Biochemist: The target is an antitoxin, or possibly one domain of it: MKEVPLSEVKDDLSRYLREAETQEIVITRHGKPAGVLIGFESEEDWFEYRLERDPRFLQRIEQARNSLRAGRGVKLEDIDSE

The starting binder is an antibody Fv: VH: EVQLVESGGGLVRPGRSLRLSCTVSGFPLEYRMMSWVRQAPGKGLEWISFINLEMFGGTKEYAASVKGRFTISRDDSKNIAYLQMNSLKTEDTAVYYCTRVSRLFGDVGRGLSFDVWGQGTTVTVSS VL: DIQMTQSPSSLSASVGDRVTITCRTSQDVGYKLAWYQQKPGKAPKLLIFDASNLYTGVPSRFSGSGSGTVFTLTISSLQPEDFAAYYCQQSSGSTFTFGQGTRLEIK

Predicted structure:
């Protein structure tokens, strides 16, 4: 698990976000864990991540499917903006 | 409970065709990548085919040993994946497993793993 | 294709022993390496994903390490139920490859 001080992340966020595509990066503040940076190579990875980690994600997809079948249409990207 | 059940195996002569089915329960097939893996008697595991989600283009991949002869497909509305096996050879004799393919997002790595397996169905190709 | 070579091909060990199985890849696969256990007459089960991550429900005596081209599966204190074949699998390219397998026999 790679740890990076907040000040370093602030100065080079794009680089650390790219590195976060293949490993979690723990952001430290005063040497203590404060956050985790998780990056995604693609929209497919982002979808798979939510499917694995967010138990409500599948429920929201099924609700959108039911609304679409009823002609009330909610696009998948509109679900993501919430 | 998550479960995969293969069916359609049997004894066939070389040159013939056979279709395997993989019935999925406990999760919607629509949101999952699927694969077939086979194991010849007394041998190791051999991956043979993969299919992505239809929403991501439904792309398919094949091992060189079966490319052009085997076709993976999916019917998400029925929660069934298929392996159509044409021009069967004696070397295709194996137990055939269907598998769920997942990106499990560990601390490091973004690989794909076969996290759920069926019990397998036996295909014997013999004259 | 990425070739995968396991060593040893087979081994015998006693209950309580520490066992290490090695998987070598013909190309750098990063961390995209999984380990499976297969007991006789059964389907394989996932043990380790992404080189070192323990799959849910797998006993903590199993561990994985490595990156790039060399990976190890370790059983820290061998149990009678660990008699099985073990396979590594890569997912770096557009296709998948398994190692040839390692048979573990319990004395």
């Amino acid at each position: 698990m790679k740890e990076v001080p907040l000040s370093e992340v602030k100065d080079d966020l794009s680089r650390y976000l790219r590195e976060a595509e293949t490993q979690e990066i723990v952001i430290t503040r005063h040497g203590k864990p404060a956050g985790v940076l998780i990056g995604f190579e693609s929209e497919e990875d982002w979808f798979e991540y939510r499917l694995e980690r967010d138990p409500r994600f599948l429920q929201r997809i099924e609700q959108a499917r039911n609304s679409l079948r009823a002609g009330r249409g909610v696009k998948l990207e509109d679900i993501d903006s919430e | 409970e998550v479960q995969l059940v293969e069916s359609g195996g049997g004894l066939v002569r070389p040159g013939r065709s056979l279709r395997l089915s993989c019935t999925v329960s406990g999760f919607p097939l629509e949101y999952r990548m699927m694969s077939w893996v086979r194991q010849a008697p007394g041998k190791g595991l051999e991956w043979i085919s993969f299919i992505n989600l239809e929403m991501f283009g439904g792309t398919k991949e094949y091992a060189a040993s079966v490319k052009g002869r085997f076709t993976i497909s999916r019917d998400d509305s029925k929660n069934i994946a298929y392996l159509q096996m044409n021009s069967l050879k004696t070397e295709d004799t194996a137990v055939y497993y269907c598998t769920r393919v997942s990106r499990l997002f560990g601390d490091v790595g973004r690989g794909l793993s076969f996290d759920v397996w069926g019990q397998g169905t036996t295909v014997t190709v013999s004259s | 294709d990425i070739q995968m070579t396991q060593s040893p091909s087979s081994l015998s060990a006693s209950v309580g022993d520490r066992v290490t199985i090695t998987c070598r890849t013909s190309q750098d696969v990063g961390y995209k390496l999984a380990w499976y256990q297969q007991k006789p007459g059964k389907a394989p089960k996932l043990l380790i994903f992404d080189a070192s991550n323990l799959y849910t429900g797998v006993p903590s005596r199993f561990s994985g390490s490595g990156s790039g081209t060399v990976f190890t599966l370790t059983i820290s204190s061998l149990q009678p139920e660990d008699f099985a074949a073990y396979y590594c699998q890569q997912s770096s390219g557009s296709t998948f490859t398994f190692g040839q397998g390692t048979r573990l026999e319990i004395k």

What is the site like?

Structural biologist: It is largely helical, with acidic E44, D45 and E48 beside hydrophobic F47, L51, L58 and I61. The heavy-chain CDRs cover these, and CDR-H3 also reaches M1 and the stretch from E21 to E24. Numbering is sequential along each chain. Binder residues and mutations carry VH or VL, and unlabelled residues are the target's. Every structure and effect on binding here is computed, not measured.

Biochemist: The start is our reference. How does VH M33->K, in CDR-H1, fare against it?

Structural biologist: It is predicted to fare better and becomes the reference. Methionine only grazes E48, whereas lysine forms salt bridges with E44 and E48, and VH N52 gains a hydrogen bond to E44. A positive charge seems to suit this acidic patch.

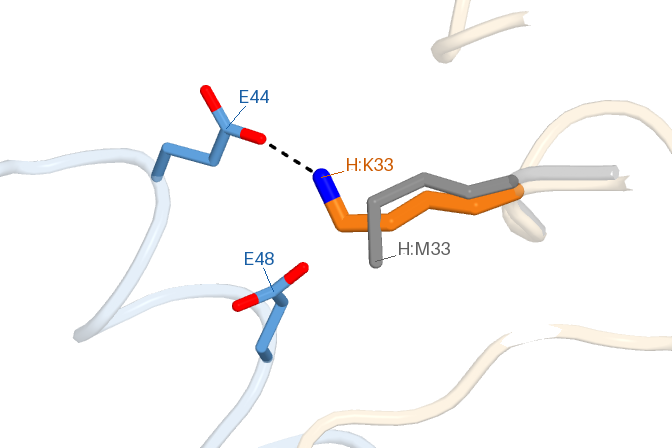
VH M33->K beside target E44 and E48, with the old side chain gray, the new one orange and target residues blue. Only one of the repeated predictions is pictured each time, with dashes for its possible hydrogen bonds; the text counts only contacts that most of the models share.

Biochemist: Does VH V108->D, in CDR-H3, damage the interface?

Structural biologist: No, predicted binding holds, and the reference stays. Valine rests against Q23, while aspartate just brushes M1, T22 and Q23. That packing apparently contributes little.

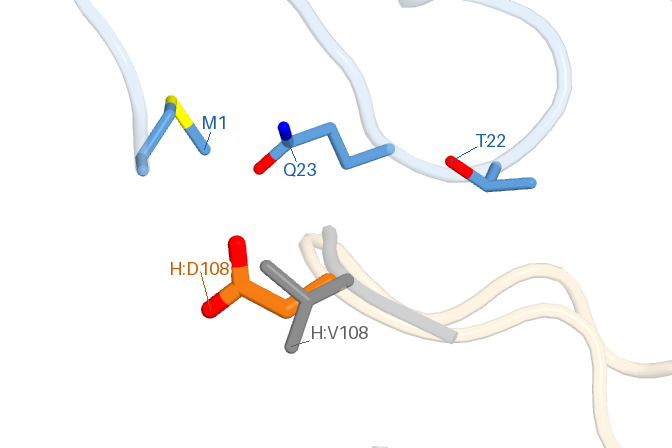
VH V108->D with target M1, T22 and Q23.

Biochemist: Would VH R103->Y + F105->N + R110->Q, all in CDR-H3, bind less well?

Structural biologist: Yes, far less well by prediction, with no reliable placement on the target. In the reference, VH R103 pairs with D45 and E48, VH F105 lies against F40, D45, E48 and Y49, and VH R110 hydrogen-bonds to the backbone of A20, E21 and G39. Removing those positive charges and that ring together may cost too much, but I can't divide the blame.

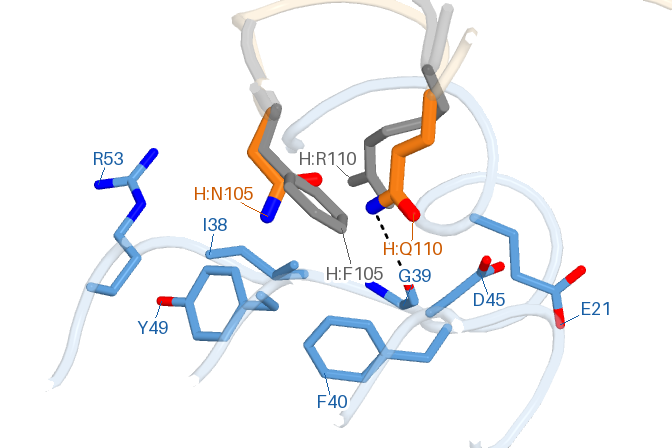
VH R110->Q and F105->N near target E21, G39, F40, D45 and Y49.

Biochemist: How does VH D107->P compare?

Structural biologist: About equally in the prediction, so it isn't kept. Proline preserves both the packing on M1 and the backbone hydrogen bond with E24, so the carboxylate looks dispensable. VH R110 loses its hydrogen bonds to the target backbone at no evident cost.

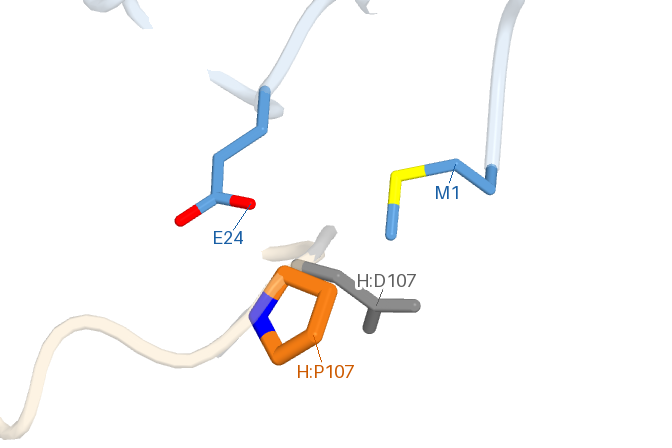
VH D107->P with target M1 and E24.

Biochemist: Does VH L104->R, in the same loop, harm the interface?

Structural biologist: No, binding is expected to hold, leaving the reference unchanged. Leucine skims E52 and R53. Arginine makes a salt bridge with E52, and VH F105 also gains contact there, but VH R110 again lets go of the target backbone. A new salt bridge need not bring a net gain.

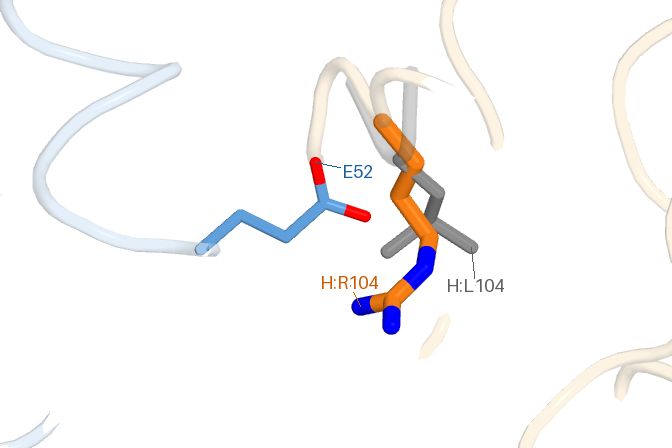
VH L104->R beside target E52.

Biochemist: Would VH R32->I + M55->F + R110->Y, spanning the heavy-chain CDRs, bind less well?

Structural biologist: Yes, predicted binding is much weaker, and no trustworthy pose emerges. In the reference, VH R32 lies on L51 and pairs with E52, VH M55 touches F47, and VH R110 holds the backbone around E21. Losing positive charge against an acidic surface could explain it, as could crowding by the new rings.

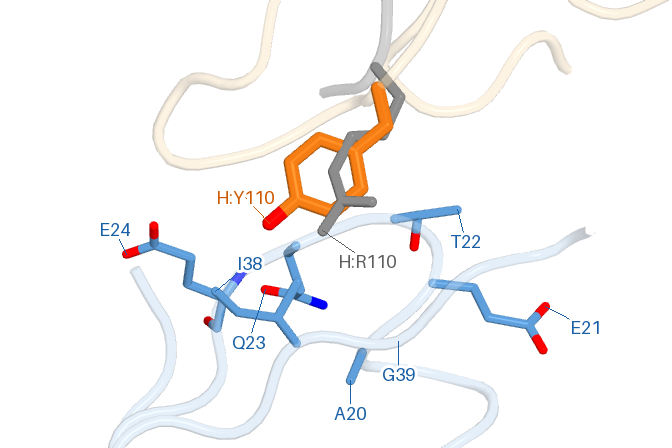
VH R110->Y near target A20, E21, T22 and G39.

Biochemist: How does VH E30->W + L104->E + R110->N fare?

Structural biologist: Far worse, as modelled. In CDR-H1, tryptophan trades a salt bridge with R65 for packing on I61, E62 and R65, while VH Y31 loses I61 and R65. Glutamate finds no stable partner, perhaps repelled by E52. Asparagine hydrogen-bonds to E41 and the E21 backbone but gives up A20 and G39. VL K32 gains a salt bridge with E41, while VH R103 loses its bridge with E48. No single cause stands out.

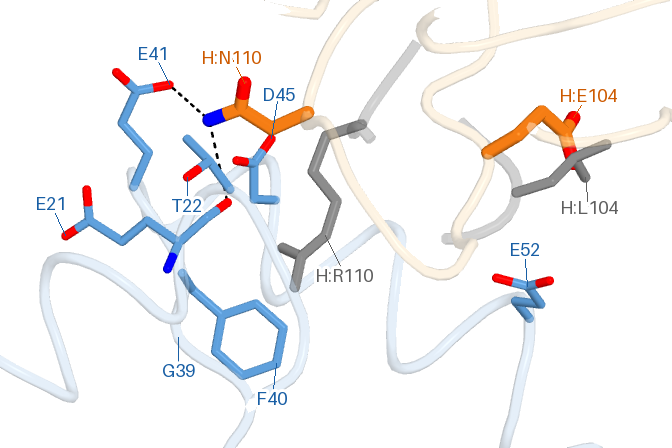
VH R110->N and L104->E near target E21, G39, E41 and E52.

Biochemist: Does VH Y31->V + D107->P + V108->D damage the interface?

Structural biologist: No, it is predicted to benefit binding, and the whole set enters the reference. Tyrosine contacts F47, L58 and I61 and hydrogen-bonds to R65. The smaller valine sits against F47, L51, I61 and L76, an entirely hydrophobic group. VH M55 now reaches L76 and VH P28 reaches R65, although VH E30 loses its salt bridge and VH G109 its backbone bond with T22. Proline retains M1 and E24, and aspartate hydrogen-bonds to the M1 backbone. Those CDR-H3 mutations were each neutral alone, which points toward valine, but it is never tested separately.

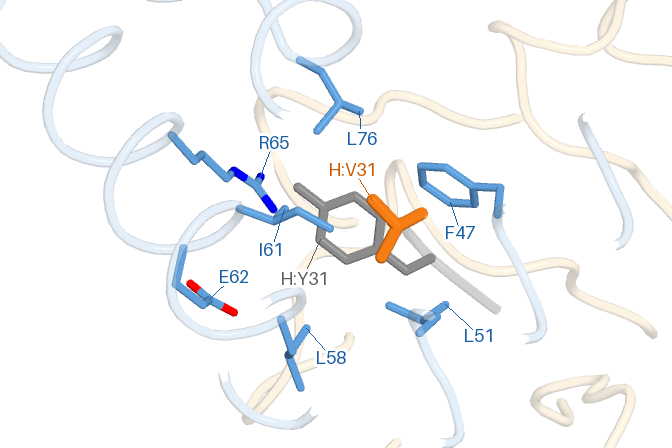
VH Y31->V among target F47, L51, L58, I61, R65 and L76.

Biochemist: Would VH P28->E + L104->R + G109->D bind less well than this new reference?

Structural biologist: Yes, much less well in the prediction, which settles on no dependable pose. In the reference, VH P28 of CDR-H1 lies against L58, E62 and R65, VH L104 rests on E52, and VH G109 grazes T22. The arginine was tolerated earlier, so I suspect the new acids or the combination.

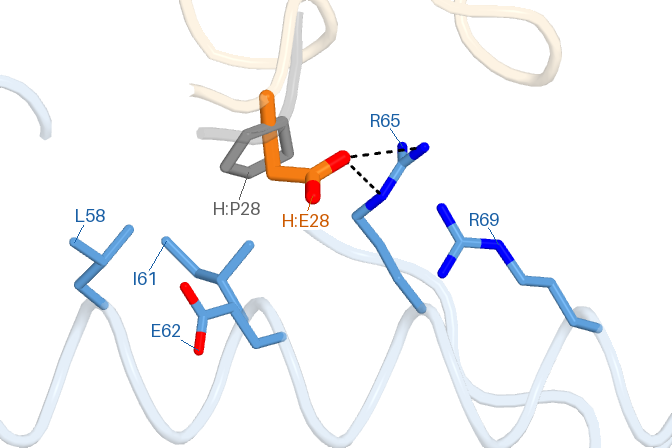
VH P28->E near target L58, E62, R65 and R69.

Biochemist: How does VH P28->T + R103->M + L104->K compare?

Structural biologist: It is predicted to fare worse. Threonine exchanges proline's packing for a hydrogen bond to E62, and lysine hardly reaches E52. Methionine lies along D45 and E48, with a backbone hydrogen bond to E48, but cannot replace arginine's salt bridges. That loss is a plausible cause, though not an isolated one.

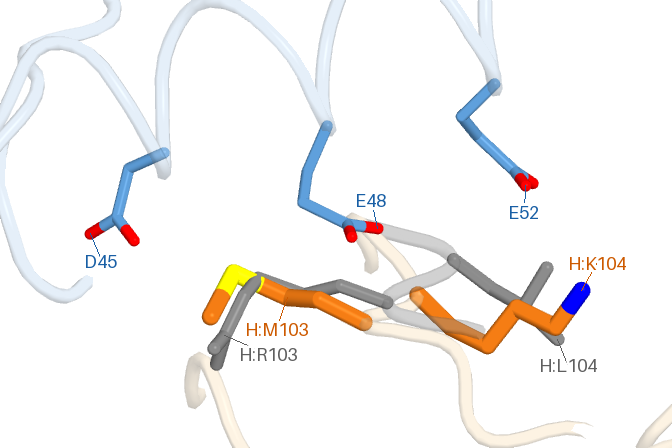
VH R103->M and L104->K with target D45, E48 and E52.

Biochemist: Does VH F27->L + L104->G + F105->Y hurt the interface?

Structural biologist: Yes, modelled binding suffers heavily. In CDR-H1, leucine packs against L58 where phenylalanine only brushed E62. Glycine gives up E52 and may loosen CDR-H3. Tyrosine hydrogen-bonds to D45 but leaves F40, and VH R110 displaces VH R103 as the salt-bridge partner of D45. The hydroxyl may disturb a spot suited to a plain ring, though the other mutations could also be responsible.

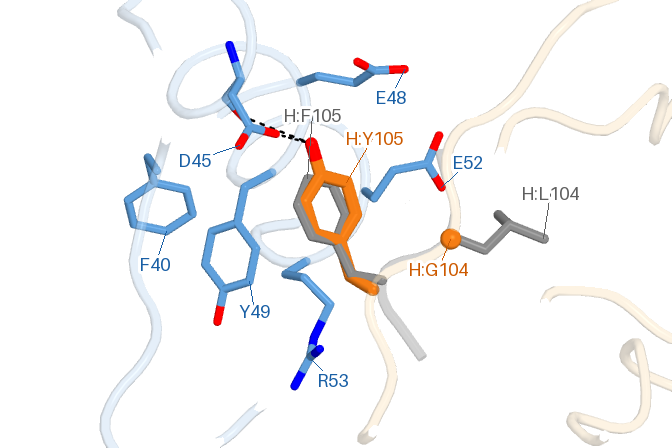
VH F105->Y and L104->G with target F40, D45, Y49 and E52.

Biochemist: Would VH P28->E alone bind less well?

Structural biologist: No, about as well by prediction, so the reference stands. Glutamate gives up L58 and E62 but forms salt bridges with R65 and R69, and VH E30 regains R65. The trade seems even. For the earlier combination containing it, suspicion shifts to VH G109->D or to the mutations acting together.

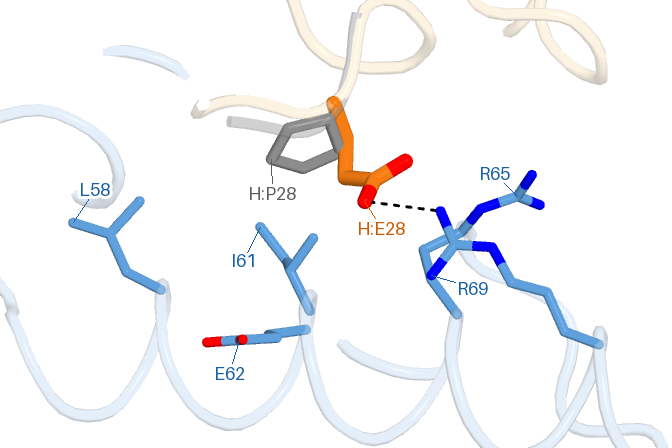
VH P28->E with target L58, E62, R65 and R69.

Biochemist: How does VH P107->Y fare?

Structural biologist: About equally, as computed, and proline stays. Tyrosine keeps the contact with M1 and the backbone bond with E24. Aspartate, proline and tyrosine all manage this, suggesting that the main chain matters more than the side chain here.

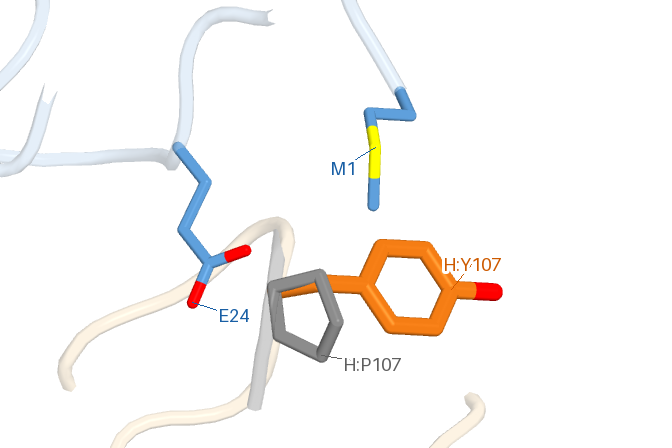
VH P107->Y beside target M1 and E24.

Biochemist: Does VH L53->I, in CDR-H2, damage the interface?

Structural biologist: No, predicted binding holds, with no change of reference. Both isomers pack against F47, which seems to accept either shape. VH F56 picks up E43 without an evident benefit.

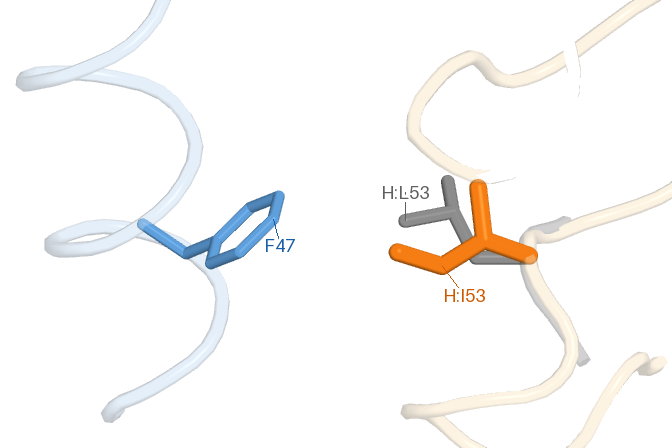
VH L53->I against target F47.

Biochemist: Would VH P28->R + F56->W + G109->I bind less well?

Structural biologist: Yes, far less well in the model, with no credible pose to inspect. Arginine replaces the proline next to R65 and might be repelled. Tryptophan enlarges a ring already resting on E44 and F47, and isoleucine adds bulk near T22. Any of these could be responsible.

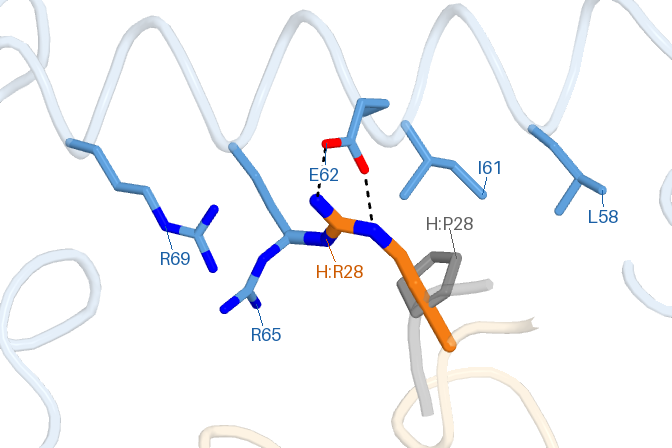
VH P28->R near target L58, E62, R65 and R69.

Biochemist: How does VH L29->M + L53->S + G109->H compare?

Structural biologist: It is predicted to fare much worse. Methionine loses a faint contact with R65, and serine loses the packing on F47. Histidine makes a backbone hydrogen bond with T22, but VH V31 and VH M55 leave L76, and VH F105 leaves F40. I suspect the loss of hydrophobic packing, without knowing which mutation matters most.

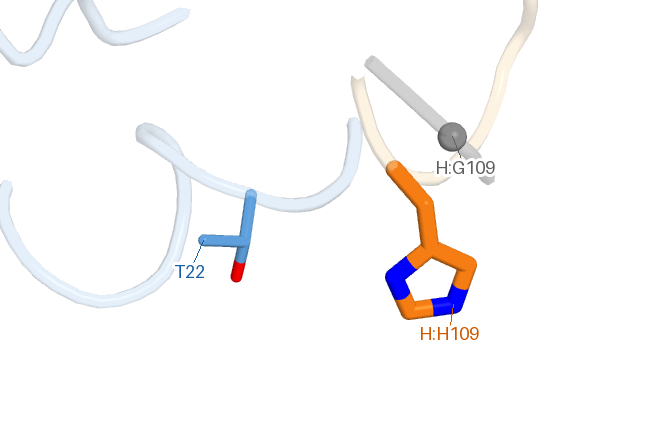
VH G109->H beside target T22.

Biochemist: Does VH F56->L + F105->R + P107->N damage the interface?

Structural biologist: Yes, predicted binding suffers badly, and the binder can't be placed with confidence. The mutations remove the ring on E44 and F47 and the ring against F40 and Y49. Since VH position 107 has been tolerant, those aromatic losses are the likelier explanation.

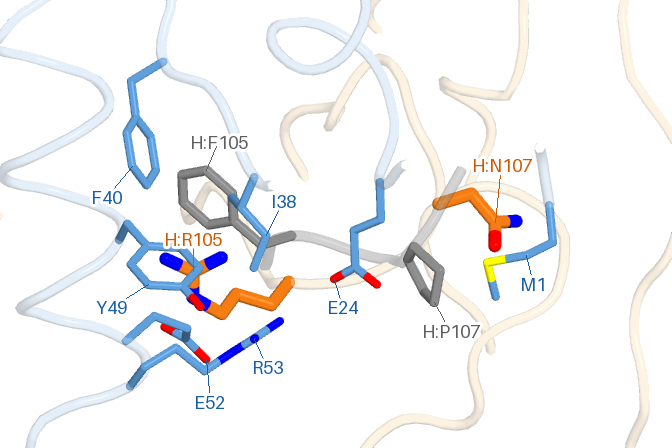
VH F105->R and P107->N, laid onto the earlier design's pose, near target M1, E24, F40 and Y49.

Biochemist: Which design comes out best overall?

Structural biologist: The one carrying VH Y31->V + M33->K + D107->P + V108->D. It is predicted to bind far better than the start, although confidence in its interface is only moderate.

Its sequence is: VH: EVQLVESGGGLVRPGRSLRLSCTVSGFPLEVRKMSWVRQAPGKGLEWISFINLEMFGGTKEYAASVKGRFTISRDDSKNIAYLQMNSLKTEDTAVYYCTRVSRLFGPDGRGLSFDVWGQGTTVTVSS VL: DIQMTQSPSSLSASVGDRVTITCRTSQDVGYKLAWYQQKPGKAPKLLIFDASNLYTGVPSRFSGSGSGTVFTLTISSLQPEDFAAYYCQQSSGSTFTFGQGTRLEIK

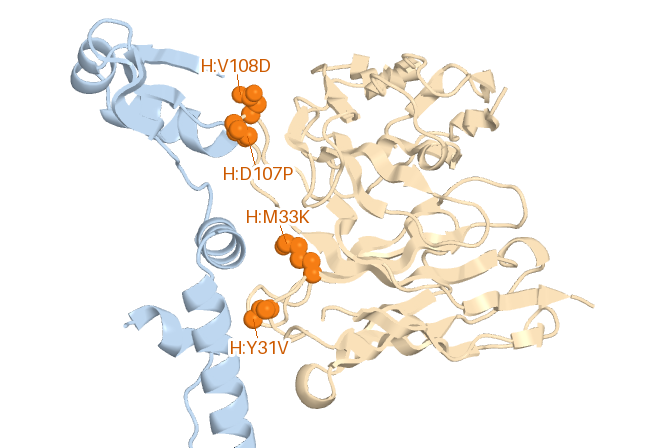
The final complex, with the target pale blue, the binder pale orange and side chains that differ from the start as orange spheres.

Biochemist: So what does this target want from a binder?

Structural biologist: The predictions favor positive charge facing E44, D45 and E48, supplied by VH K33, the clearest single gain, and VH R103. They also favor hydrophobic cover for F47, L51, I61 and L76, shared among a compact VH V31 and VH L53, M55 and F56, with VH F105 against F40 and Y49. VH positions 28, 104, 107 and 108 allow some variety, but added salt bridges to E52, R65 or R69 bring no net predicted gain.

They argue against stripping away the positive charges or putting polar residues on the hydrophobic contacts. Every variant replacing VH R103, F105, G109 or R110 is predicted to bind less well. Those residues only ever change alongside others, so keeping them is prudent, though none is shown to be essential.